Target, an AMP-binding enzyme from Bacillus (possibly a single domain of it): VKIRGFRIELGEIESRLEMHEDINETIVTVREDEESRPYICAYITANREISLDELKGFLGEKLPDYMIPAYFVKMDKLPLTKNGKVDRKALPEPDRSAGTEAQ

Starting binder, a 118-residue nanobody: QVQLQESGGGLVQAGGSLRLSCAASGYTLSIVVMGWYRQAPGKEREFVAAITRRGSTAYADSVKGRFTISRDNAKNTVYLQMNSLKPEDTAVYYCAAQRGSRDDYAYWGQGTQVTVSS

Backbone model:
């Protein structure tokens, strides 16, 4: 996808997150804010609670700043359709209004 | 870059059981869902079961209660335990895998034959 003039491979972000030993699954997607501006949102499942500082720090070791997701959503499980495919339409919106590292 | 190898197929009598295995090798870190599809002669390939890395499952209605999918993450292997087999379960069973960045399965094994005789 293209965000802020950069061409971004979402799969690269997913692959880097999945290198974290405590992260089980990731889905990285692009959403739009209230002004139709694109932003990157990462959905993760993990074996333990992982702070946003740790997530951003882990990604920042290998990825340029523009590839770091604006928001991270921690999930209990990955949503699947009845046919066993990842259900992207069932992914929740991130909380963009308060207290998150996503601005 | 991901290879999937099925095993465990064969001939079994109706009412019997069989356990399929699928080992994944290569670059497996990006795989978030693994599962099984099957194809009988003259029919379209159909979904059977899927499991996420964390263990969430989905099953086709036709196999619920009879088939159980499981995985061993240390071995990058998924299993399909098939109980109470029926002749209609006869098919080539394919292991398949899905990356998180895709909304469909991208990697497929060569298939293993399951034949259920009456």
């Amino acid at each position: 996808v293209k965000i802020r003039g950069f061409r971004i491979e979402l799969g690269e972000i997913e692959s880097r997150l999945e290198m974290h030993e405590d992260i089980n699954e990731t889905i990285v997607t692009v959403r739009e804010d209230e002004e139709s501006r694109p932003y990157i949102c990462a959905y993760i499942t993990a074996n333990r609670e992982i702070s946003l500082d740790e997530l951003k720090g882990f990604l920042g070791e290998k990825l340029p700043d523009y590839m770091i997701p604006a928001y991270f959503v921690k999930m209990d499980k990955l949503p699947l359709t009845k046919n066993g495919k990842v259900d992207r339409k069932a992914l929740p919106e991130p909380d963009r209004s308060a207290g998150t590292e996503a601005q | 870059q991901v290879q999937l190898q099925e095993s465990g197929g064969g001939l079994v009598q109706a009412g019997g059981s069989l356990r399929l295995s699928c080992a994944a090798s290569g670059y497996t870190l990006s795989i978030v869902v693994m599962g099984w599809y099957r194809q009988a002669p003259g029919k379209e390939r159909e979904f059977v079961a899927a499991i996420t890395r964390r263990g969430s499952t989905a099953y086709a209605d036709s196999v619920k209660g009879r088939f159980t999918i499981s995985r061993d993450n240390a071995k990058n292997t998924v299993y399909l335990q098939m109980n109470s087999l029926k002749p209609e379960d006869t098919a080539v069973y394919y292991c398949a895998a899905q990356r998180g960045s895709r909304d469909d399965y991208a990697y497929w094994g060569q298939g293993t034959q399951v034949t259920v005789s009456s």

The site spans the target's helix around Glu14 and Glu18, the strand from Asn24 to Thr29, and the largely looped stretch from Asp76 to Arg88. Initially the binder's CDR2 meets target Asn24, Glu25 and Leu80, its framework meets Lys82 to Gly84, and CDR3 reaches Glu14 and Gly84 to Arg88. Numbering is sequential along each chain, not by an antibody scheme.

All structures and outcomes here are a model's predictions, plausible but untested by experiment. Each candidate is compared with the parent, the best design up to that point.

## Candidate 1

Y27W/A50M scores far below the parent, here the starting design. Binder Tyr27 in CDR1 only grazes target Ser15 and Met19, while Ala50 in CDR2 rests against target Gly84. Methionine may be too long for that close approach, but the candidate cannot be placed reliably, so its contacts are unknown.

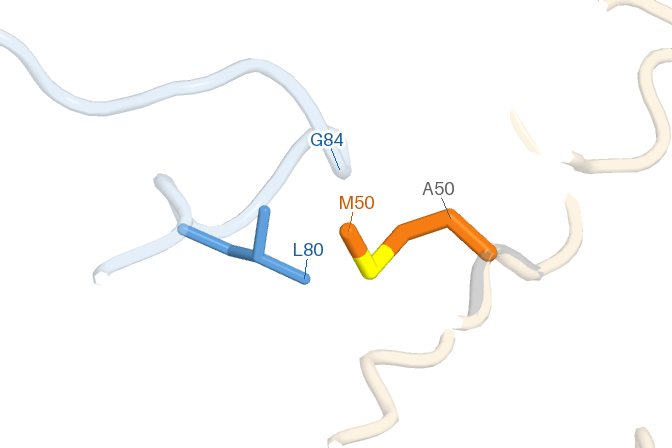
A50M near target Leu80 and Gly84, with the variant laid onto the parent's pose; in close-ups the old side chain is gray, the new one orange and the target's residues blue. These views use one predicted model apiece and draw its polar contacts as dashes; the description keeps to bonds found in a majority of the models.

## Candidate 2

L29R/R99L scores above the parent and replaces it. Like the leucine before it, binder Arg29 in CDR1 only brushes target Glu18 and Met19. In CDR3, position 99 goes from marginal contact with the target helix to none that persists. Binder Ser56 gains packing on target Leu80. A positive charge near target Glu18 may help, but the contacts do not clearly explain the gain.

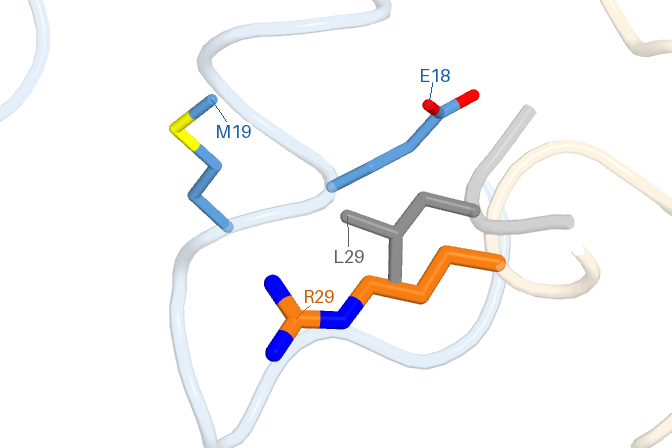
L29R beside target Glu18 and Met19.

## Candidate 3

R53Y/A58V/L99R/D103W scores above the parent and is carried forward. In CDR3, Asp103 gives up a salt bridge to target Arg88, and Trp103 instead packs against target Ile27, Val86, Arg88 and Leu91. Covering this largely nonpolar patch is a plausible source of the gain, though no edit is isolated. Binder Tyr53 keeps the arginine's contacts with target Asn24 and Glu25, Val58 reaches target Lys82 as well as Leu80, and the restored Arg99 has no lasting contact.

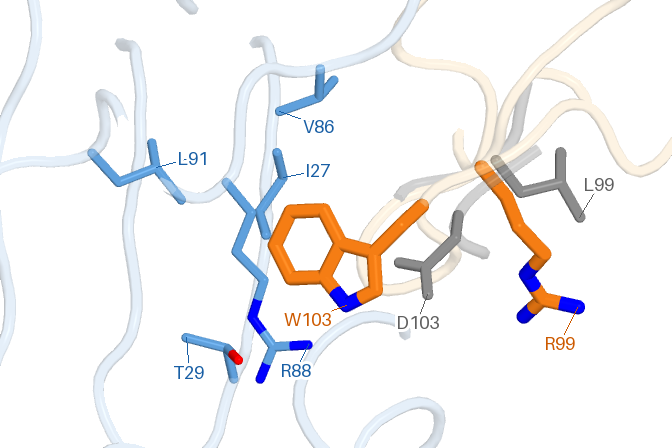
D103W and L99R, with target Ile27, Thr29, Val86, Arg88 and Leu91.

## Candidate 4

Y27A/S56H/G100A/Y105T scores far below the parent. Binder Tyr27, which in this parent hydrogen-bonds to target Glu18, loses that contact as alanine. Thr105 in CDR3 likewise loses the tyrosine's bond to the target Gly84 backbone and its packing on Gly84 and Lys85. Binder His56 gains packing on target Lys77 and Leu80, and Ala100 a backbone bond to target Arg88, but these apparently cannot offset the missing tyrosines.

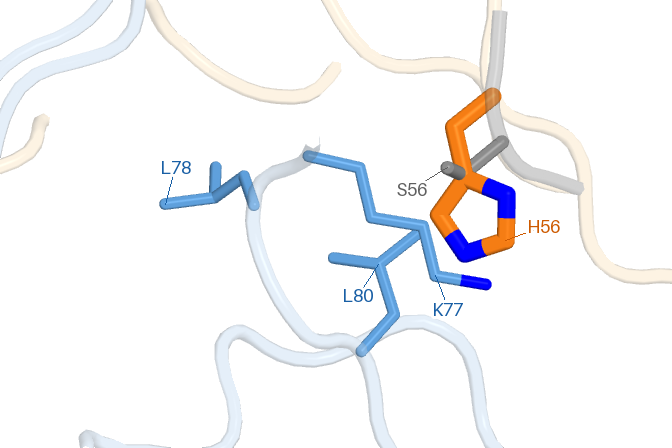
S56H beside target Lys77, Leu78 and Leu80.

## Candidate 5

S30N/V33S/A50N/R54L falls far below the parent in score and yields no dependable pose. In the parent, Arg54 in CDR2 hydrogen-bonds to target Asn24 and the backbones of Ala46 and Asp76, which a leucine side chain cannot do. Binder Val33 and Ala50 lie against target Leu80 and Gly84, where polar replacements may fit poorly, and Ser30 hardly reaches target Glu18. The individual effects cannot be separated.

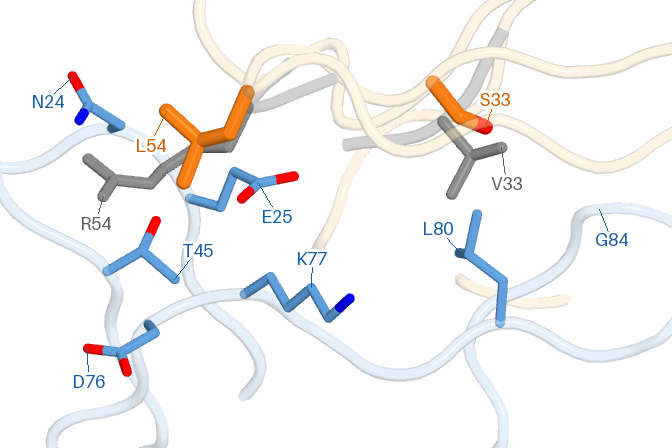
R54L and V33S, with target Asn24, Glu25, Asp76, Leu80 and Gly84.

## Candidate 6

R29T/D104N scores far below the parent. In this parent, binder Arg29 packs on target Glu18 and hydrogen-bonds to the backbones of Glu18 and Ile23, whereas the shorter Thr29 scarcely reaches Glu18. In CDR3, Asn104 still packs on target Lys85, but a neutral hydrogen bond replaces the salt bridge. Both edits remove a charge that appears well matched to its surroundings.

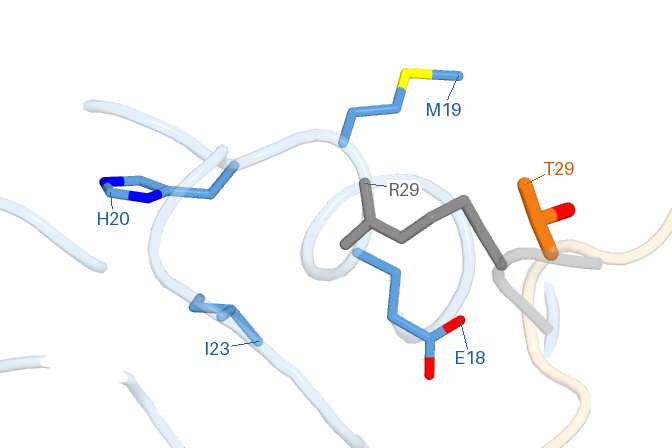
R29T beside target Glu18, Met19, His20 and Ile23.

## Candidate 7

With V32A/R54Y, the score is far below the parent's. Binder Val32 in CDR1 packs on target Glu25 and Leu78, which alanine hardly reaches. Binder Tyr54 retains hydrogen bonds to target Asn24 and the Ala46 backbone but loses the contacts with Glu25 and Asp76. The ring thus seems only a partial substitute for arginine, and the thinner packing at position 32 may add to the cost.

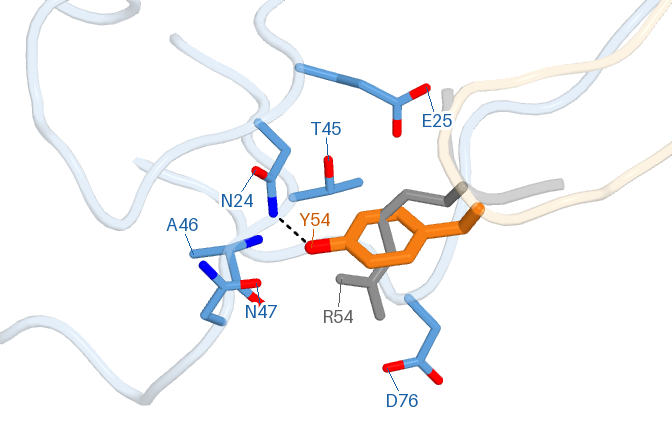
R54Y among target Asn24, Glu25, Thr45, Ala46 and Asp76.

## Candidate 8

V58A/A106D scores above the parent and becomes the new one. Back as alanine, binder position 58 keeps target Leu80 and releases Lys82. Position 106 in CDR3 makes no persistent contact before or after. The gains lie elsewhere: binder Arg54 adds a salt bridge to target Asp76 and packing on Lys77, and binder Ser56 bonds to the target Leu78 backbone, although binder Tyr37 and Arg54 lose bonds to target Asn83 and Glu25, respectively. The smaller residue may let CDR2 settle differently, but neither edit is tested alone.

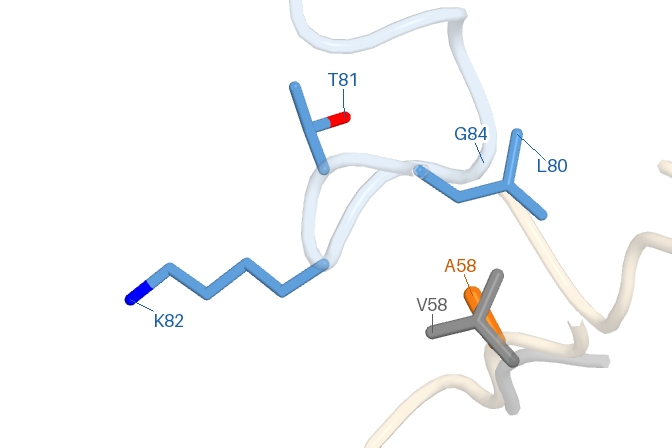
V58A beside target Leu80, Thr81, Lys82 and Gly84.

## Candidate 9

R29Y/Y53R/S101G/W103E scores far below the parent. Binder Glu103 abandons the tryptophan's nonpolar patch and only skims target Lys85 and Arg88, despite their opposite charge. Gly101 in CDR3 loses the serine's hydrogen bonds to target Glu14 and the Val28 backbone, and binder Tyr29 loses the arginine's bonds to the target backbone at Glu18, His20 and Ile23. Binder Arg53 preserves its predecessor's contacts, so the other edits are likelier causes.

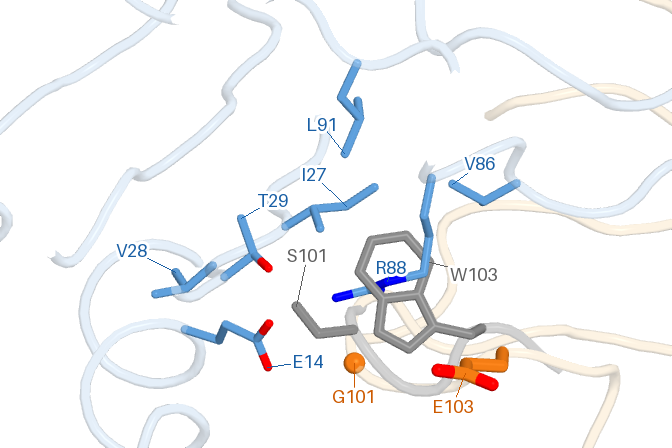
W103E and S101G, with target Glu14, Ile27, Val28, Val86, Arg88 and Leu91.

## Candidate 10

Y53R/R54G/S101G/D104G also scores far below the parent. Binder Gly54 replaces the arginine's whole network with just a backbone bond to target Glu25. Binder Gly101 keeps only its backbone bond to target Glu14, and Gly104 loses the salt bridge to target Lys85. Contacts at binder position 53 are unchanged. The glycines remove polar side chains and may also loosen both loops.

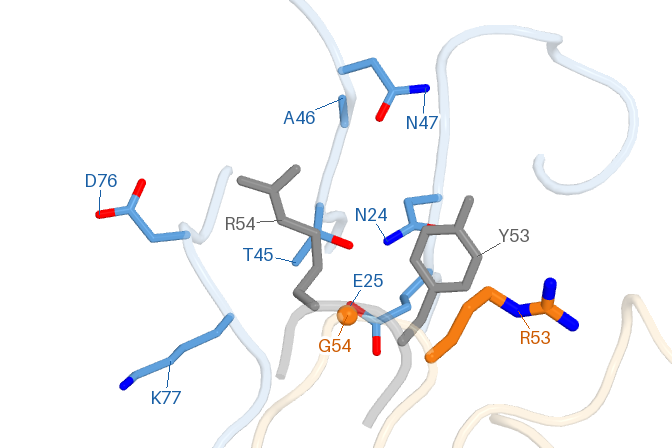
R54G and Y53R, with target Asn24, Glu25, Thr45, Ala46, Asp76 and Lys77.

## Candidate 11

The score for V32S/D104G lies far below that of the parent. Binder Ser32 gains a hydrogen bond to target Glu25 but no longer packs on Leu78, while Gly104 loses hold of target Lys85. The new bond appears to be a poor exchange for nonpolar packing and a salt bridge.

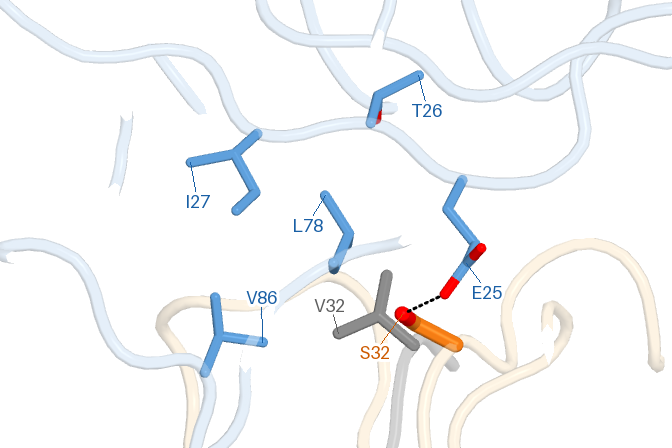
V32S near target Glu25, Ile27, Leu78 and Val86.

## Candidate 12

V32P/T57Y scores below the parent. Binder Pro32 only grazes target Glu25 and Leu78, and position 57 in CDR2 stays at the fringe of target Leu80 despite its larger side chain. Binder Arg99 gains a salt bridge to target Glu18, but binder Ala58 and Gln98 lose their packing on target Leu80 and bond to Val86, respectively. Proline may both fill the space less well and constrain CDR1.

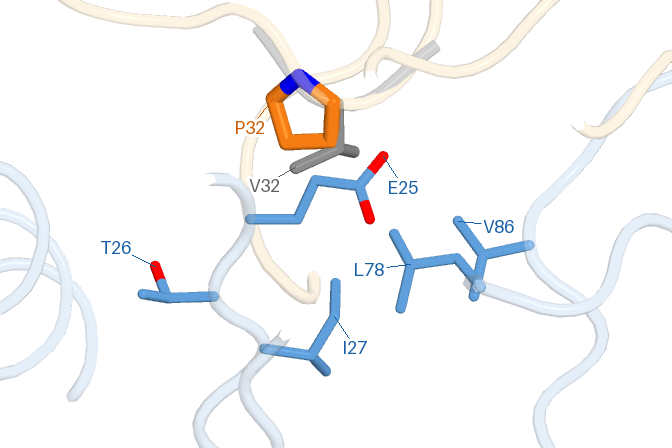
V32P near target Glu25, Ile27, Leu78 and Val86.

## Candidate 13

S56Y/S101V scores below the parent. Binder Tyr56 spreads over target Lys77, Pro79 and Leu80 but forfeits the serine's bond to the Leu78 backbone, and nearby Arg54 loses its salt bridge to target Asp76. Binder Val101 packs on target Glu14 and keeps the backbone bond, but has no hydroxyl to bond with Glu14 or Val28. Added packing does not seem to repay these polar losses.

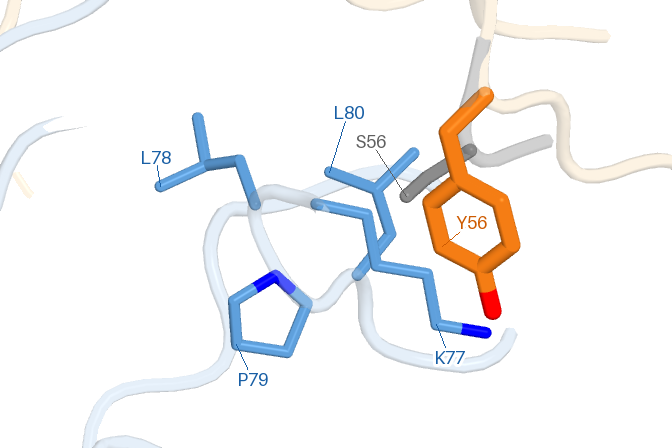
S56Y beside target Lys77, Leu78, Pro79 and Leu80.

## Candidate 14

V33W/G55E/S101A/D104S scores far below the parent. Binder Trp33 trades packing on target Leu80 for a bond to the Gly84 backbone, and Glu55, like the glycine, hardly meets target Lys77. Binder Ala101 bonds through its backbone to target Glu18 instead of Glu14, Ser104 loses target Lys85, and Trp103 now packs on target Glu25. Together these changes suggest that CDR3 has shifted across the site.

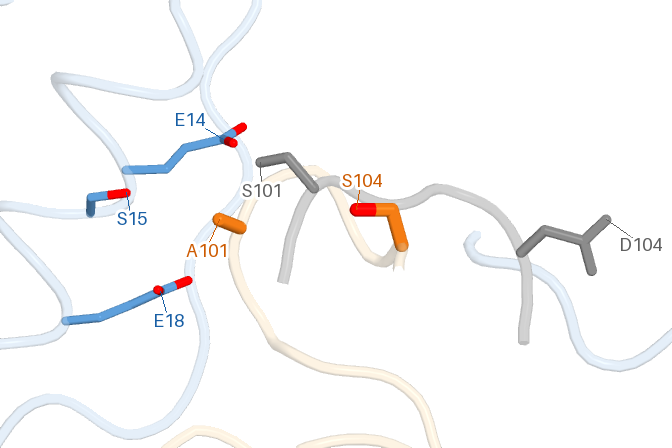
S101A and D104S, with target Glu14, Ser15 and Glu18 and the parent laid onto the new pose.

## Candidate 15

V32R/G100Y scores far below the parent. Both residues make new contacts: binder Arg32 forms a salt bridge with target Glu14 and packs on Ile27, Leu78 and Val86, while Tyr100, replacing a glycine with little contact, lies on target Glu14, Ser15 and Glu18. However, binder Arg29 loses its bond to target Ile23, and binder Gln98 leaves target Val86. The added bulk may disturb the surrounding fit.

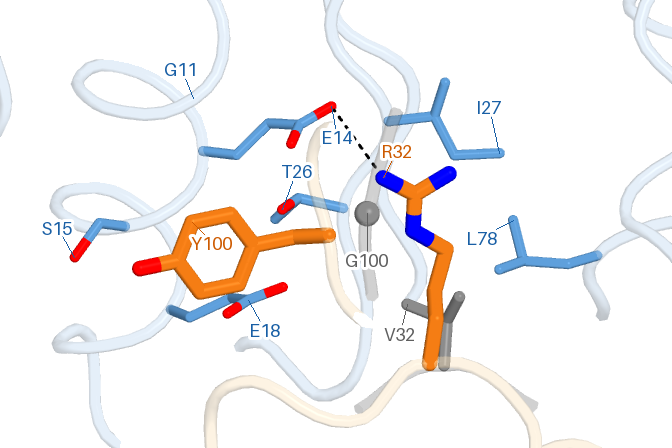
V32R and G100Y, with target Glu14, Ser15, Glu18, Ile27 and Leu78.

## Candidate 16

R29Q/Y105T scores below the parent. Although glutamine can donate hydrogen bonds, binder Gln29 makes none of the arginine's bonds to the target backbone, perhaps for lack of reach and charge. Binder Thr105 again loses target Gly84 and Lys85, and the unedited Val32 loses its packing on target Glu25 and Leu78.

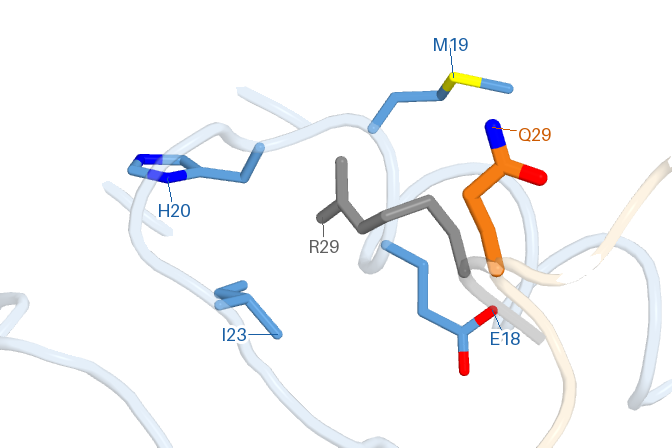
R29Q beside target Glu18, Met19, His20 and Ile23.

## Candidate 17

V32H/T52I/Y53T/R54Y scores far below the parent, and the model finds no convincing placement. In the parent, binder Val32, Tyr53 and Arg54 all surround target Glu25, and Thr52 rests on target Leu80. Changing them together probably disrupts that part of the interface, but no new contacts are available to show how.

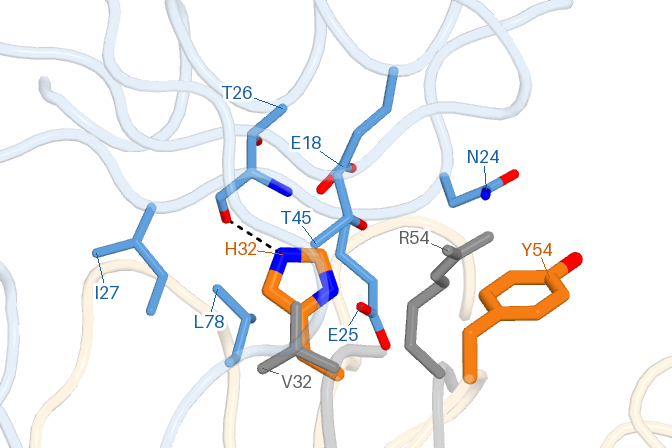
R54Y and V32H, with target Asn24, Glu25, Thr45 and Leu78.

## Final design and preferences of the site

Candidate 8 is the best design overall. It differs from the start by L29R/R53Y/D103W/A106D, scores far above it and has a confidently predicted interface.

Final sequence: QVQLQESGGGLVQAGGSLRLSCAASGYTRSIVVMGWYRQAPGKEREFVAAITYRGSTAYADSVKGRFTISRDNAKNTVYLQMNSLKPEDTAVYYCAAQRGSRWDYDYWGQGTQVTVSS

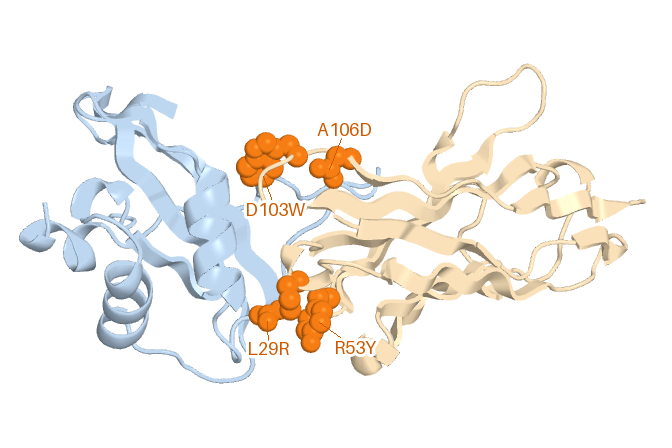
The final complex, with the target pale blue, the binder pale orange and the side chains that differ from the start as orange spheres.

Because every candidate combines edits, preferences at single positions are inferences. The predictions favor long, positive hydrogen-bond donors at binder positions 29 and 54: Arg29 for the target backbone at Glu18, His20 and Ile23, and Arg54 for target Asn24, Ala46 and Asp76. In CDR3 they favor tryptophan at 103 over target Ile27, Val86, Arg88 and Leu91, aspartate at 104 against target Lys85, and a small hydroxyl at 101 for target Glu14 and Val28. Binder Tyr27 and Tyr105 supply both packing and hydrogen bonds, at target Glu18 and Gly84 respectively.

Compact side chains appear to suit the rest: binder Val32 against target Glu25 and Leu78, Val33, Thr52, Ser56 and Ala58 around target Leu80, and Ala50 against target Gly84. Binder position 53 keeps similar contacts as arginine or tyrosine, and positions 99 and 106 make no lasting contact in the final design.

The predictions argue against removing the charges at binder positions 29, 54 and 104, shrinking the aromatics at 27, 103 and 105, replacing Val32 or Ser101, and enlarging positions 50, 56 or 100. New contacts tend not to raise the score when they come at the expense of established ones.